Interviewer: Let's start with the two sequences. The target is DsbA, a disulfide bond formation protein from Streptomyces: MSEANPRPVLLEIWCDLQCPDCRSALEDLHALRARYGGALEIQLRHFPLEKHKYAFAAAQAAEEAAVQGRAWPYVEALLARVEELASRGEDVLVETARDLGLDAGELETSLIDGRHILVVDTDQAEGKAMRIAGTPTYVVGGQVLDGSKSQEGLRERIEQAVDGLLGRGPGA
The starting binder, an 84-residue minibinder, is: RRRRYRRRRLRRRQGVEVPGEVREILRERFYVQPDDTLEAFEDDGDTYYRLRKRSRRGNIFEQIFEIDDRGRIIPISLDIYENQ

Predicted complex (target, then binder):
Amino acid sequence: MSEANPRPVLLEIWCDLQCPDCRSALEDLHALRARYGGALEIQLRHFPLEKHKYAFAAAQAAEEAAVQGRAWPYVEALLARVEELASRGEDVLVETARDLGLDAGELETSLIDGRHILVVDTDQAEGKAMRIAGTPTYVVGGQVLDGSKSQEGLRERIEQAVDGLLGRGPGA
Amino acid sequence: RRRRYRRRRLRRRQGVEVPGEVREILRERFYVQPDDTLEAFEDDGDTYYRLRKRSRRGNIFEQIFEIDDRGRIIPISLDIYENQ
């Protein structure tokens, strides 16, 4: 019988999908998933920066990929293409969906009809209210861990916070 | 300036909670959760919607938008009421 009773610790990563630093964060996210498995839930929160022309559209596309059940594969594939996104725009969003076998036509329609605008707007507004200044920024257990200037040592600080919430601190 | 005056006028409008059928259609398309408040109101012959959401952190988001004749979301305003 599975012991699925404890709720997973929630780790938010506030990302701009046109941000190369968010691409750099993928290594840490993979390591955190491997270390904690089902004890950790990693949630993407949108924080598109004004200086990145296609970041808002990319966030909308990621929301559509989530509706189609492929949120993280899409986000990771798109982050691998940040330079292409910056130069080619929305074509990259649709191509990435197609390459992953998503319904790329529905994803393109969703960018046109704006069905995900409201969700991305509220994420961005909440991030500003929390005074998030750059991306990636992690939030776990009420702690805001800003990785926008440097990600050195950041995974270890995230692990310390997660371990504390799981009761795995020094005395575990 | 004219856009700012219109936004203030729309924010002051009283709305009527949308019928359940409309709410379900909008829920499917626009992430309206059961606890969200969705109202409709008219201004100068046009229909507008007010969506109010509560975040896990206790903030209240109020979004006013319209839907054009092709079914597209046209955002008008977003207000945050912080619990600080």
Where on the target does the binder sit?

Designer: On a surface built mostly from target helices, running from I112 to A129, with V67 on another helix. Its greasy part includes I117, L118, A125 and M130. Around that lie acidic residues, D113, D121, E12 and E126, and two basic ones, R45 and R115. The binder covers it with helix 2, the loop after it, and strands 2 to 4. Its F61 and F65 cover greasy surface, Q63 hydrogen-bonds to the backbone of L118, and R57 forms salt bridges with E12 and E126. Structures and binding changes alike are computed by structure prediction, not measured, so whether any of these designs binds is unknown.

Interviewer: The first candidate carries four changes: L51V, Q63T, G71A and Q84I. Will the target be bound less tightly after them?

Designer: Yes, far less tightly, by prediction, so the start remains the current lead. Q63, on strand 3, holds the backbone of the target's L118 and packs on L118 and T122. L51 and G71 only graze the target, and Q84 has no steady contact. With the changes, the model finds no placement it trusts. The shorter T63 probably reaches less well than glutamine, but four changes came together and none can be singled out.

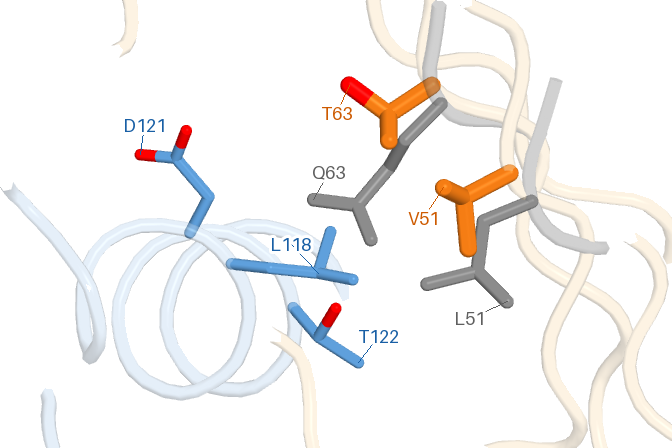
Close-up of Q63T and L51V, with the old side chains in gray, the new ones in orange and the target's L118, D121 and T122 in blue. Only one of the repeated predictions is pictured each time, with dashes for its possible hydrogen bonds; the discussion ignores those that don't recur across predictions.

Interviewer: Next, two strand 4 changes, R72K and L78M. Is this variant worse at binding the target than the current lead?

Designer: Yes, it is predicted to be worse, and the lead stands. In the lead, R72 lies against the target's D113 and L78 against its D121. The new pose is too uncertain to read contacts from. K72 keeps the positive charge and M78 stays greasy, so simple chemistry doesn't explain the drop.

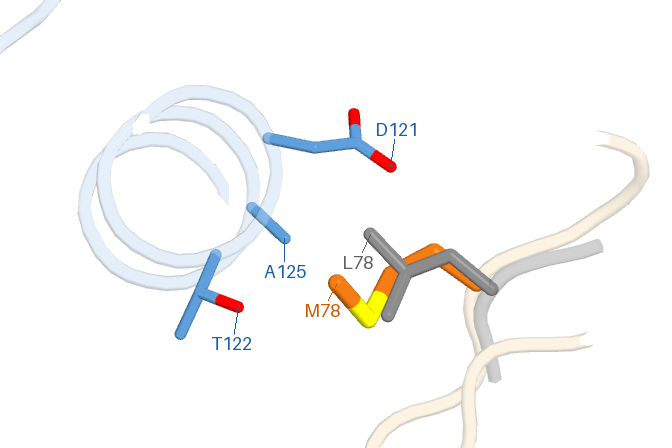
Close-up of L78M with the target's D121, T122 and A125.

Interviewer: Then L51A, R57L, F61Y and E82S. Does this variant bind the target more tightly than the current lead does?

Designer: No, far less tightly, the model predicts, so nothing is carried forward. R57, in a loop, bridges the target's E12 and E126 and packs on M130, though it also sits near the like-charged R45. F61, on strand 3, packs on T122, A125 and E126. L51 and E82 are marginal. No reliable interface comes back. L57 can't pair with the two glutamates, which may contribute, but the four changes aren't separated.

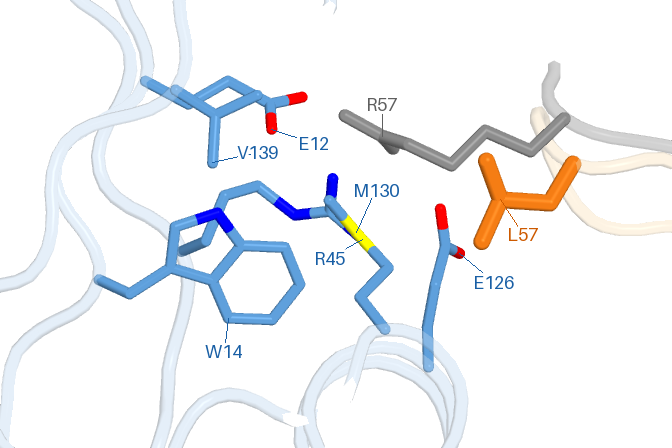
Close-up of R57L with the target's E12, W14, R45, E126, M130 and V139.

Interviewer: I'm deciding whether to order the variant with F30N, F61N, F65I and R72M. Does it bind the target better or worse than the current lead?

Designer: Worse; predicted binding drops a long way, and the lead is unchanged. Three aromatic side chains go at once: F30 on helix 2 packs on the target's R115, F61 on T122, A125 and E126, and F65 on L118. R72 also loses its charge beside D113. The model no longer places the binder with confidence. Putting polar asparagine where F61 covers A125 likely costs greasy contact, though the blame is shared.

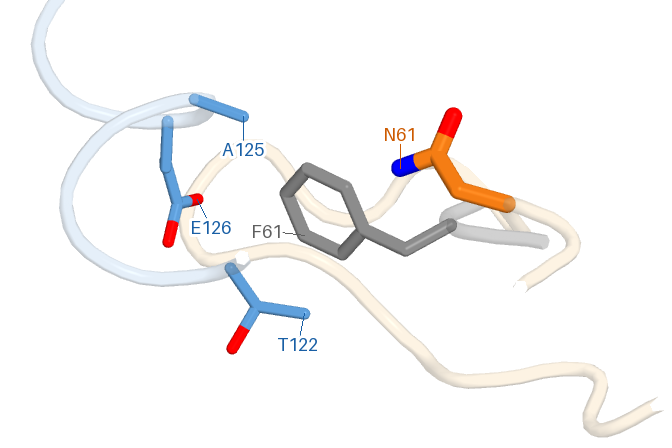
Close-up of F61N, the variant laid onto the earlier design's pose, with the target's T122, A125 and E126.

Interviewer: Another set of four: R57F, F61Y, Q63Y and R72E. Does it weaken the interaction between binder and target?

Designer: Yes, it is predicted to weaken it greatly, so the lead holds. F57 gives up the salt bridges to the target's E12 and E126, Y63 replaces the glutamine that holds L118's backbone, and E72 faces D113. The contacts after the change can't be trusted. E72 beside D113 puts two negative charges together, a plausible part of the loss, but only a part.

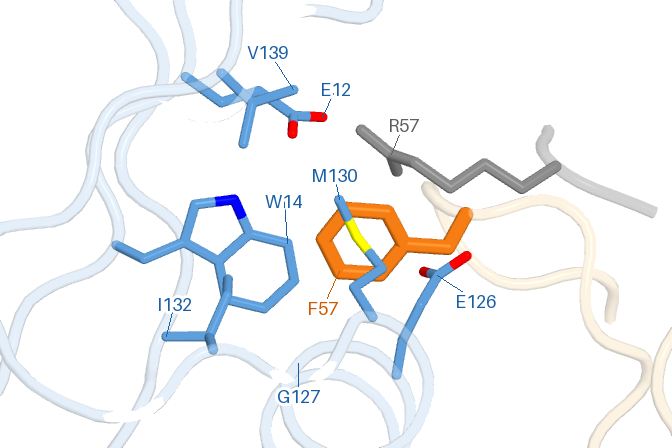
Close-up of R57F, the variant laid onto the earlier design's pose, with the target's E12, W14, E126, G127, M130, I132 and V139.

Interviewer: Now S55P with F65Y. Does the variant gain or lose affinity for the target?

Designer: It loses a great deal of affinity, by prediction, and the lead stays put. S55, on strand 2, hydrogen-bonds to the target's E126, and F65, on strand 3, packs on L118. Afterwards the binder has no dependable position. P55 has no side-chain group to hydrogen-bond with E126, which probably hurts; whether the extra hydroxyl of Y65 also hurts can't be told from this pair.

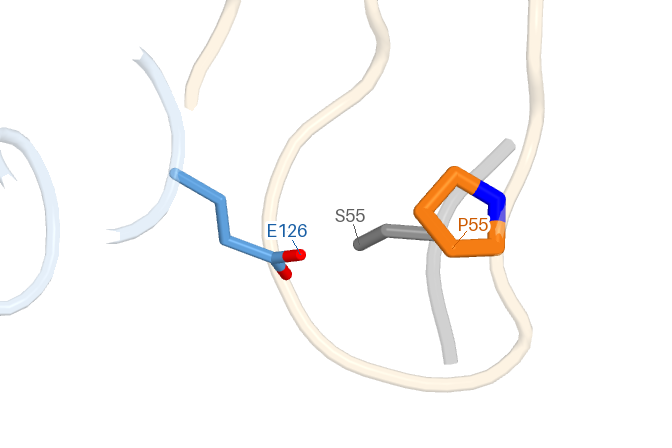
Close-up of S55P, the variant laid onto the earlier design's pose, with the target's E126.

Interviewer: What about S55G, R56F, N59Q and F61L? Will the target be bound less tightly after these changes?

Designer: Yes, much less tightly, according to the prediction, so the lead is kept. S55 again gives up its hydrogen bond to the target's E126. R56 packs on L10, N59 brushes E126, and F61 packs on T122, A125 and E126. None of these contacts can be followed into the variant, whose pose is unreliable. Glycine, like proline, offers no side-chain hydrogen bond, a likely but unisolated cost.

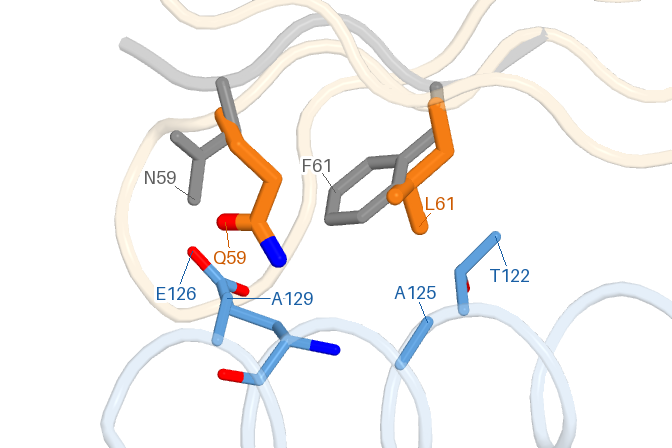
Close-up of F61L and N59Q, the variant laid onto the earlier design's pose, with the target's T122, A125, E126 and A129.

Interviewer: Consider R29E, R57F, Q63R and Q84L. Is this variant worse at binding the target than the current lead?

Designer: Yes, it is predicted to be far worse, and the lead survives. R29, on helix 2, forms a salt bridge with the target's D113 while sitting close to R115. E29 reverses that charge, F57 drops the pairing with E12 and E126, and R63 replaces the neutral Q63 at L118 and T122. No trustworthy pose results. Losing positive charge opposite acidic residues is a reasonable suspect, with the four changes still tangled.

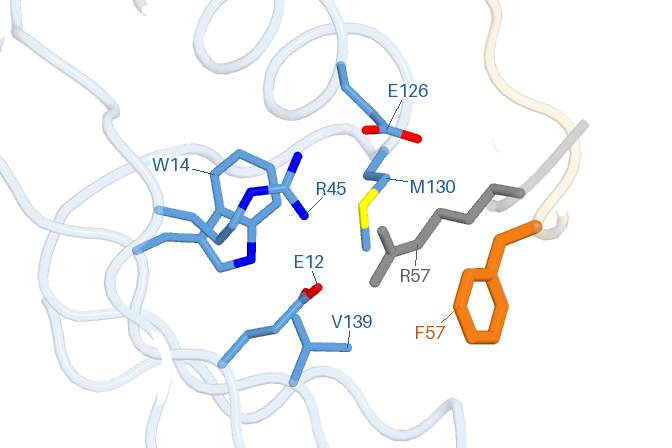
Close-up of R57F, the variant laid onto the earlier design's pose, with the target's E12, W14, R45, E126, M130 and V139.

Interviewer: A single change, P75V on strand 4. Does the variant bind the target more tightly than the current lead does?

Designer: No, less tightly, by prediction; the lead remains. Here the contacts are readable. P75 grazes the target's I117, and V75 lightly touches I117, L118 and D121. Elsewhere, I73 loses its backbone hydrogen bonds with D113, Y31 its packing on V67, and Q63 its packing on T122. The small local gain seems not to repay those losses.

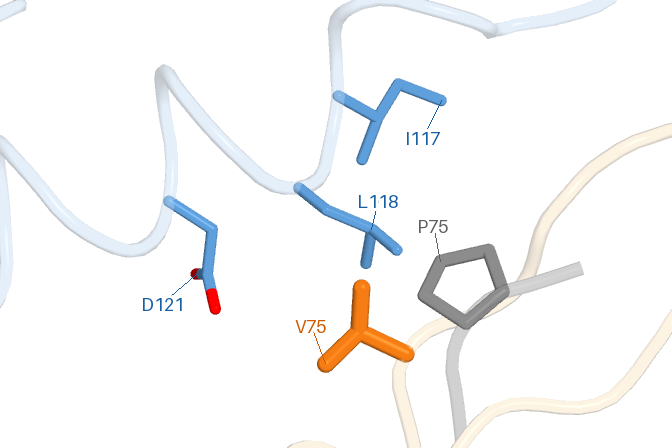
Close-up of P75V with the target's I117, L118 and D121.

Interviewer: Another single change, Q63K. I'm deciding whether to order it. Does it bind the target better or worse than the current lead?

Designer: Worse, with a large predicted drop, so Q63 stays. This one tests the position alone. Q63 holds the backbone of the target's L118 and packs on L118 and T122; with K63 the model can't settle the binder. A charged lysine is probably a poor substitute for a neutral side chain over this largely uncharged patch.

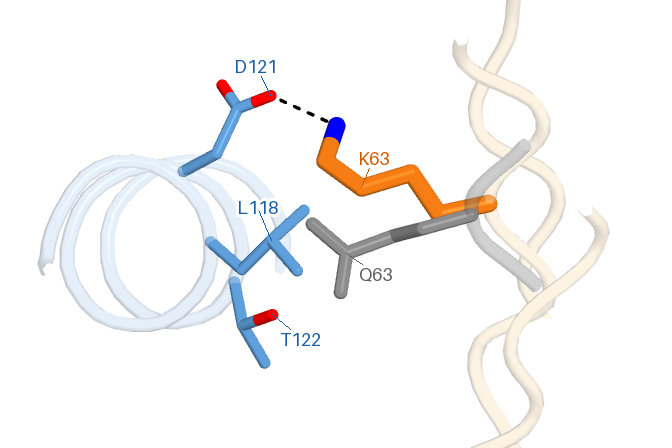
Close-up of Q63K with the target's L118, D121 and T122.

Interviewer: Then R57F, F65I, R72Q and I73M together. Do they weaken the interaction between binder and target?

Designer: Yes, the interaction is predicted to weaken sharply, and the lead is untouched. F57 loses the salt bridges to the target's E12 and E126, I65 replaces the ring on L118, and Q72 removes the charge by D113. I73 pairs backbone to backbone with D113 and packs on G114 and L118. The new interface is unresolved. Lost charge pairing at position 57 may matter, but no change is isolated.

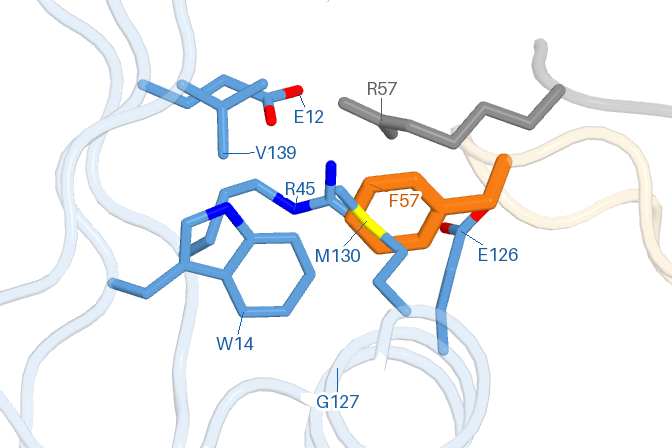
Close-up of R57F, the variant laid onto the earlier design's pose, with the target's E12, W14, R45, E126, G127, M130 and V139.

Interviewer: Now R57Y by itself. Does the variant gain or lose affinity for the target?

Designer: It gains affinity, by a large predicted margin, and becomes the current lead. R57's salt bridges to the target's E12 and E126 give way to a hydrogen bond to E12 and packing on E12, E126 and M130. Nearby, the binder's R56 now forms a salt bridge with E12 and hydrogen-bonds to Q43, while K53 packs on T122. Tyrosine likely suits the spot because it joins an aromatic ring to a polar group, without a positive charge near R45.

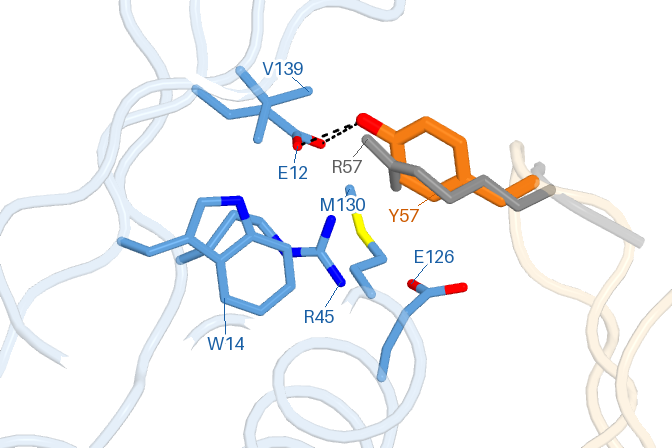
Close-up of R57Y with the target's E12, W14, R45, E126, M130 and V139.

Interviewer: On that new lead, F65L alone. Will the target be bound less tightly after it?

Designer: Yes, far less tightly, the model predicts, so Y57 goes forward without it. L65 still packs on the target's L118, just as F65 does, and the only listed loss is K53's packing on T122. Leucine lacks the aromatic ring, which may be what counts, but these contacts don't account for so large a drop.

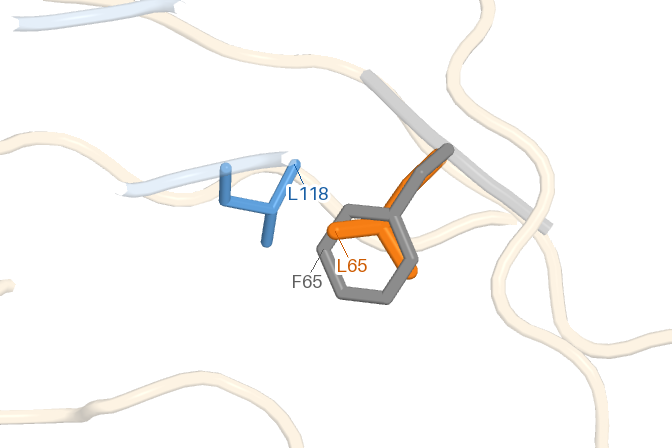
Close-up of F65L with the target's L118.

Interviewer: Next, I73L and I80V, both on strand 4. Is this variant worse at binding the target than the current lead?

Designer: No, it is predicted to be better, and both changes join the lead. L73 keeps the backbone pairing with the target's D113 and the packing on G114 and L118, and adds I117. V80 touches A125 and A129 only lightly, much as I80 does. F30 also gains G114, and Y31 gains R115. Leucine's added greasy contact is a likely help, though the two changes were not tried apart.

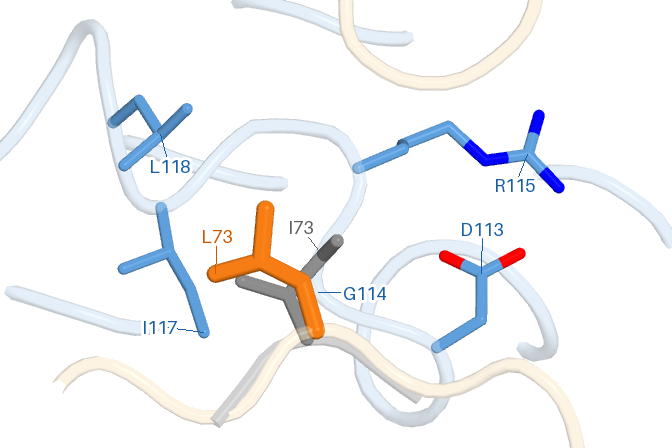
Close-up of I73L with the target's D113, G114, R115, I117 and L118.

Interviewer: On top of those, R29M, Y31R, L51P and R72D. Does this variant bind the target more tightly than the current lead does?

Designer: No, far less tightly, by prediction, and the lead is unchanged. Y31, in the loop after helix 2, packs on the target's V67, R115 and H116, and R72 packs on I112 and D113. R29 and L51 touch only lightly. The variant has no pose worth interpreting. R31 would bring positive charge towards R115, and D72 negative charge towards D113; both look unfavorable, and neither is isolated.

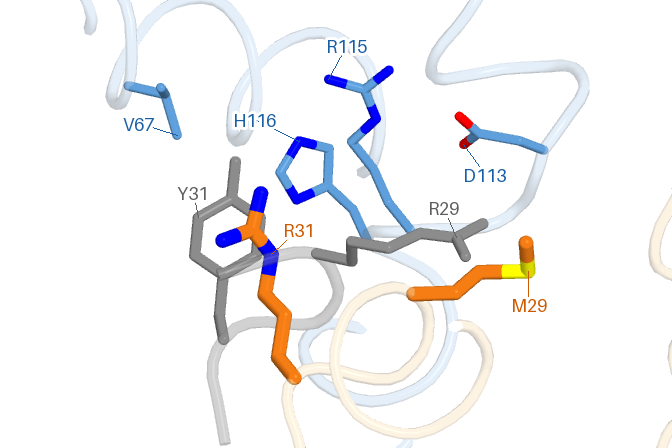
Close-up of Y31R and R29M with the target's V67, D113, R115 and H116.

Interviewer: I'm deciding whether to order Y31L, N59Y, Q63T and R72D. Is it better or worse than the current lead?

Designer: Worse; binding is predicted to drop heavily, and the lead stays. L31 and D72 have no steady contact left. T63 still packs on the target's L118 but loses T122 and the hydrogen bond to L118's backbone. Y59 does gain: it trades N59's hydrogen bond to E126 for packing on E126, A129 and M130 and a hydrogen bond to A129's backbone. Those gains seem outweighed by the losses around them.

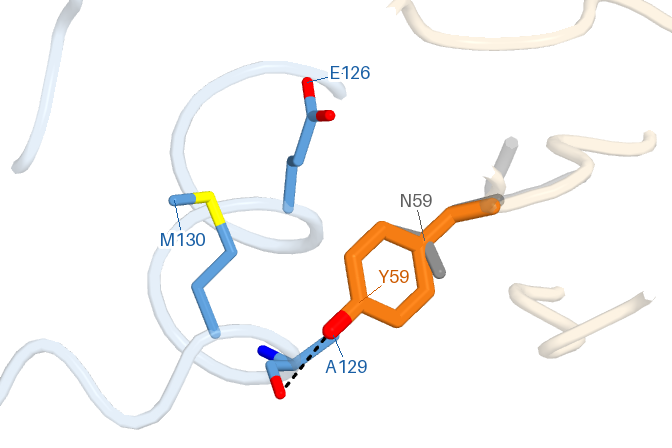
Close-up of N59Y with the target's E126, A129 and M130.

Interviewer: What of R29K, Y57L, F61Y and E82K? Do they weaken the interaction between binder and target?

Designer: Yes, they are predicted to weaken it severely, so Y57 is kept. Y57 hydrogen-bonds to the target's E12 and packs on E12, E126 and M130. E82, in the C-terminal loop, packs on A129 and forms a salt bridge with R131. The variant's contacts are too unsure to use. L57 can't hydrogen-bond to E12, and K82 would set like charges together at R131; either could contribute.

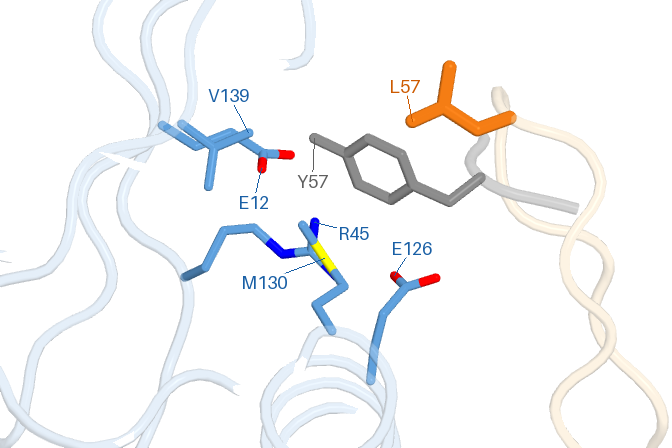
Close-up of Y57L, the variant laid onto the earlier design's pose, with the target's E12, R45, E126, M130 and V139.

Interviewer: And R23E, I25Y, P75L and L78T? Does the variant gain or lose affinity for the target?

Designer: It gains affinity, by prediction, and all four changes enter the lead. Positions 23 and 25, on helix 2, have no steady target contact before or after. L75 keeps the target's I117 and adds D121. T78 gives up packing on T122 and A125 but hydrogen-bonds to D121. Q63 also gains a hydrogen bond to D121, and K53 one to T122. A small polar side chain plausibly suits acidic D121, though the share of each change is unknown.

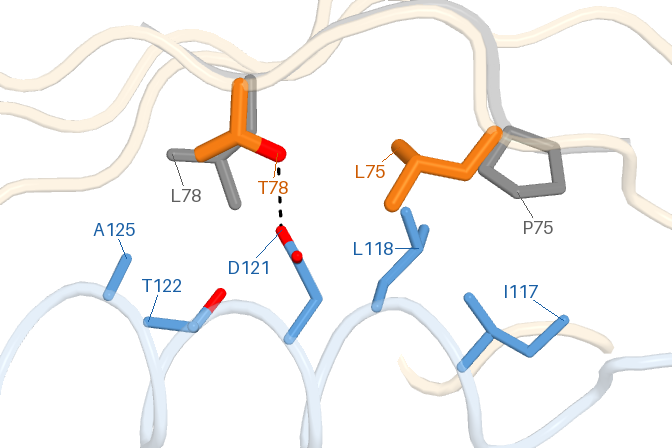
Close-up of L78T and P75L with the target's I117, L118, D121, T122 and A125.

Interviewer: Which design is best overall, then?

Designer: That one. It carries R23E, I25Y, R57Y, I73L, P75L, L78T and I80V, and is predicted to bind far better than the start. Its sequence is: RRRRYRRRRLRRRQGVEVPGEVEEYLRERFYVQPDDTLEAFEDDGDTYYRLRKRSRYGNIFEQIFEIDDRGRLILISTDVYENQ

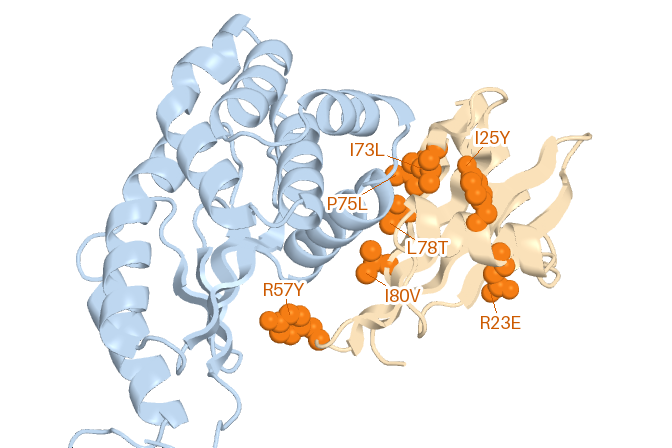
The whole final complex, target in pale blue and binder in pale orange, with the side chains that differ from the start as orange spheres.

Interviewer: So what does this target want from a binder?

Designer: The predictions favor an aromatic side chain with a polar group at position 57, facing the target's E12, E126 and M130. Tyrosine alone brings a large gain there, while phenylalanine and leucine appear only in losing combinations. They favor keeping F65 on L118, since leucine alone is costly, and a neutral Q63 at L118's backbone, since lysine alone is costly too.

On strand 4, leucines at 73 and 75 go with improvement over I117 and L118, as does threonine at 78 beside D121, but each arrived with other changes. Valine alone at 75 is unfavorable, at least in the starting design.

Elsewhere the evidence is looser, because every change came in a group. It leans towards keeping F61 over T122 and A125, S55 near E126, Y31 by V67 and H116, and positive charge at 29 and 72 near D113. What to avoid, on the same predictions, is acidic side chains facing D113, and trading away F65's ring or Q63's neutral amide.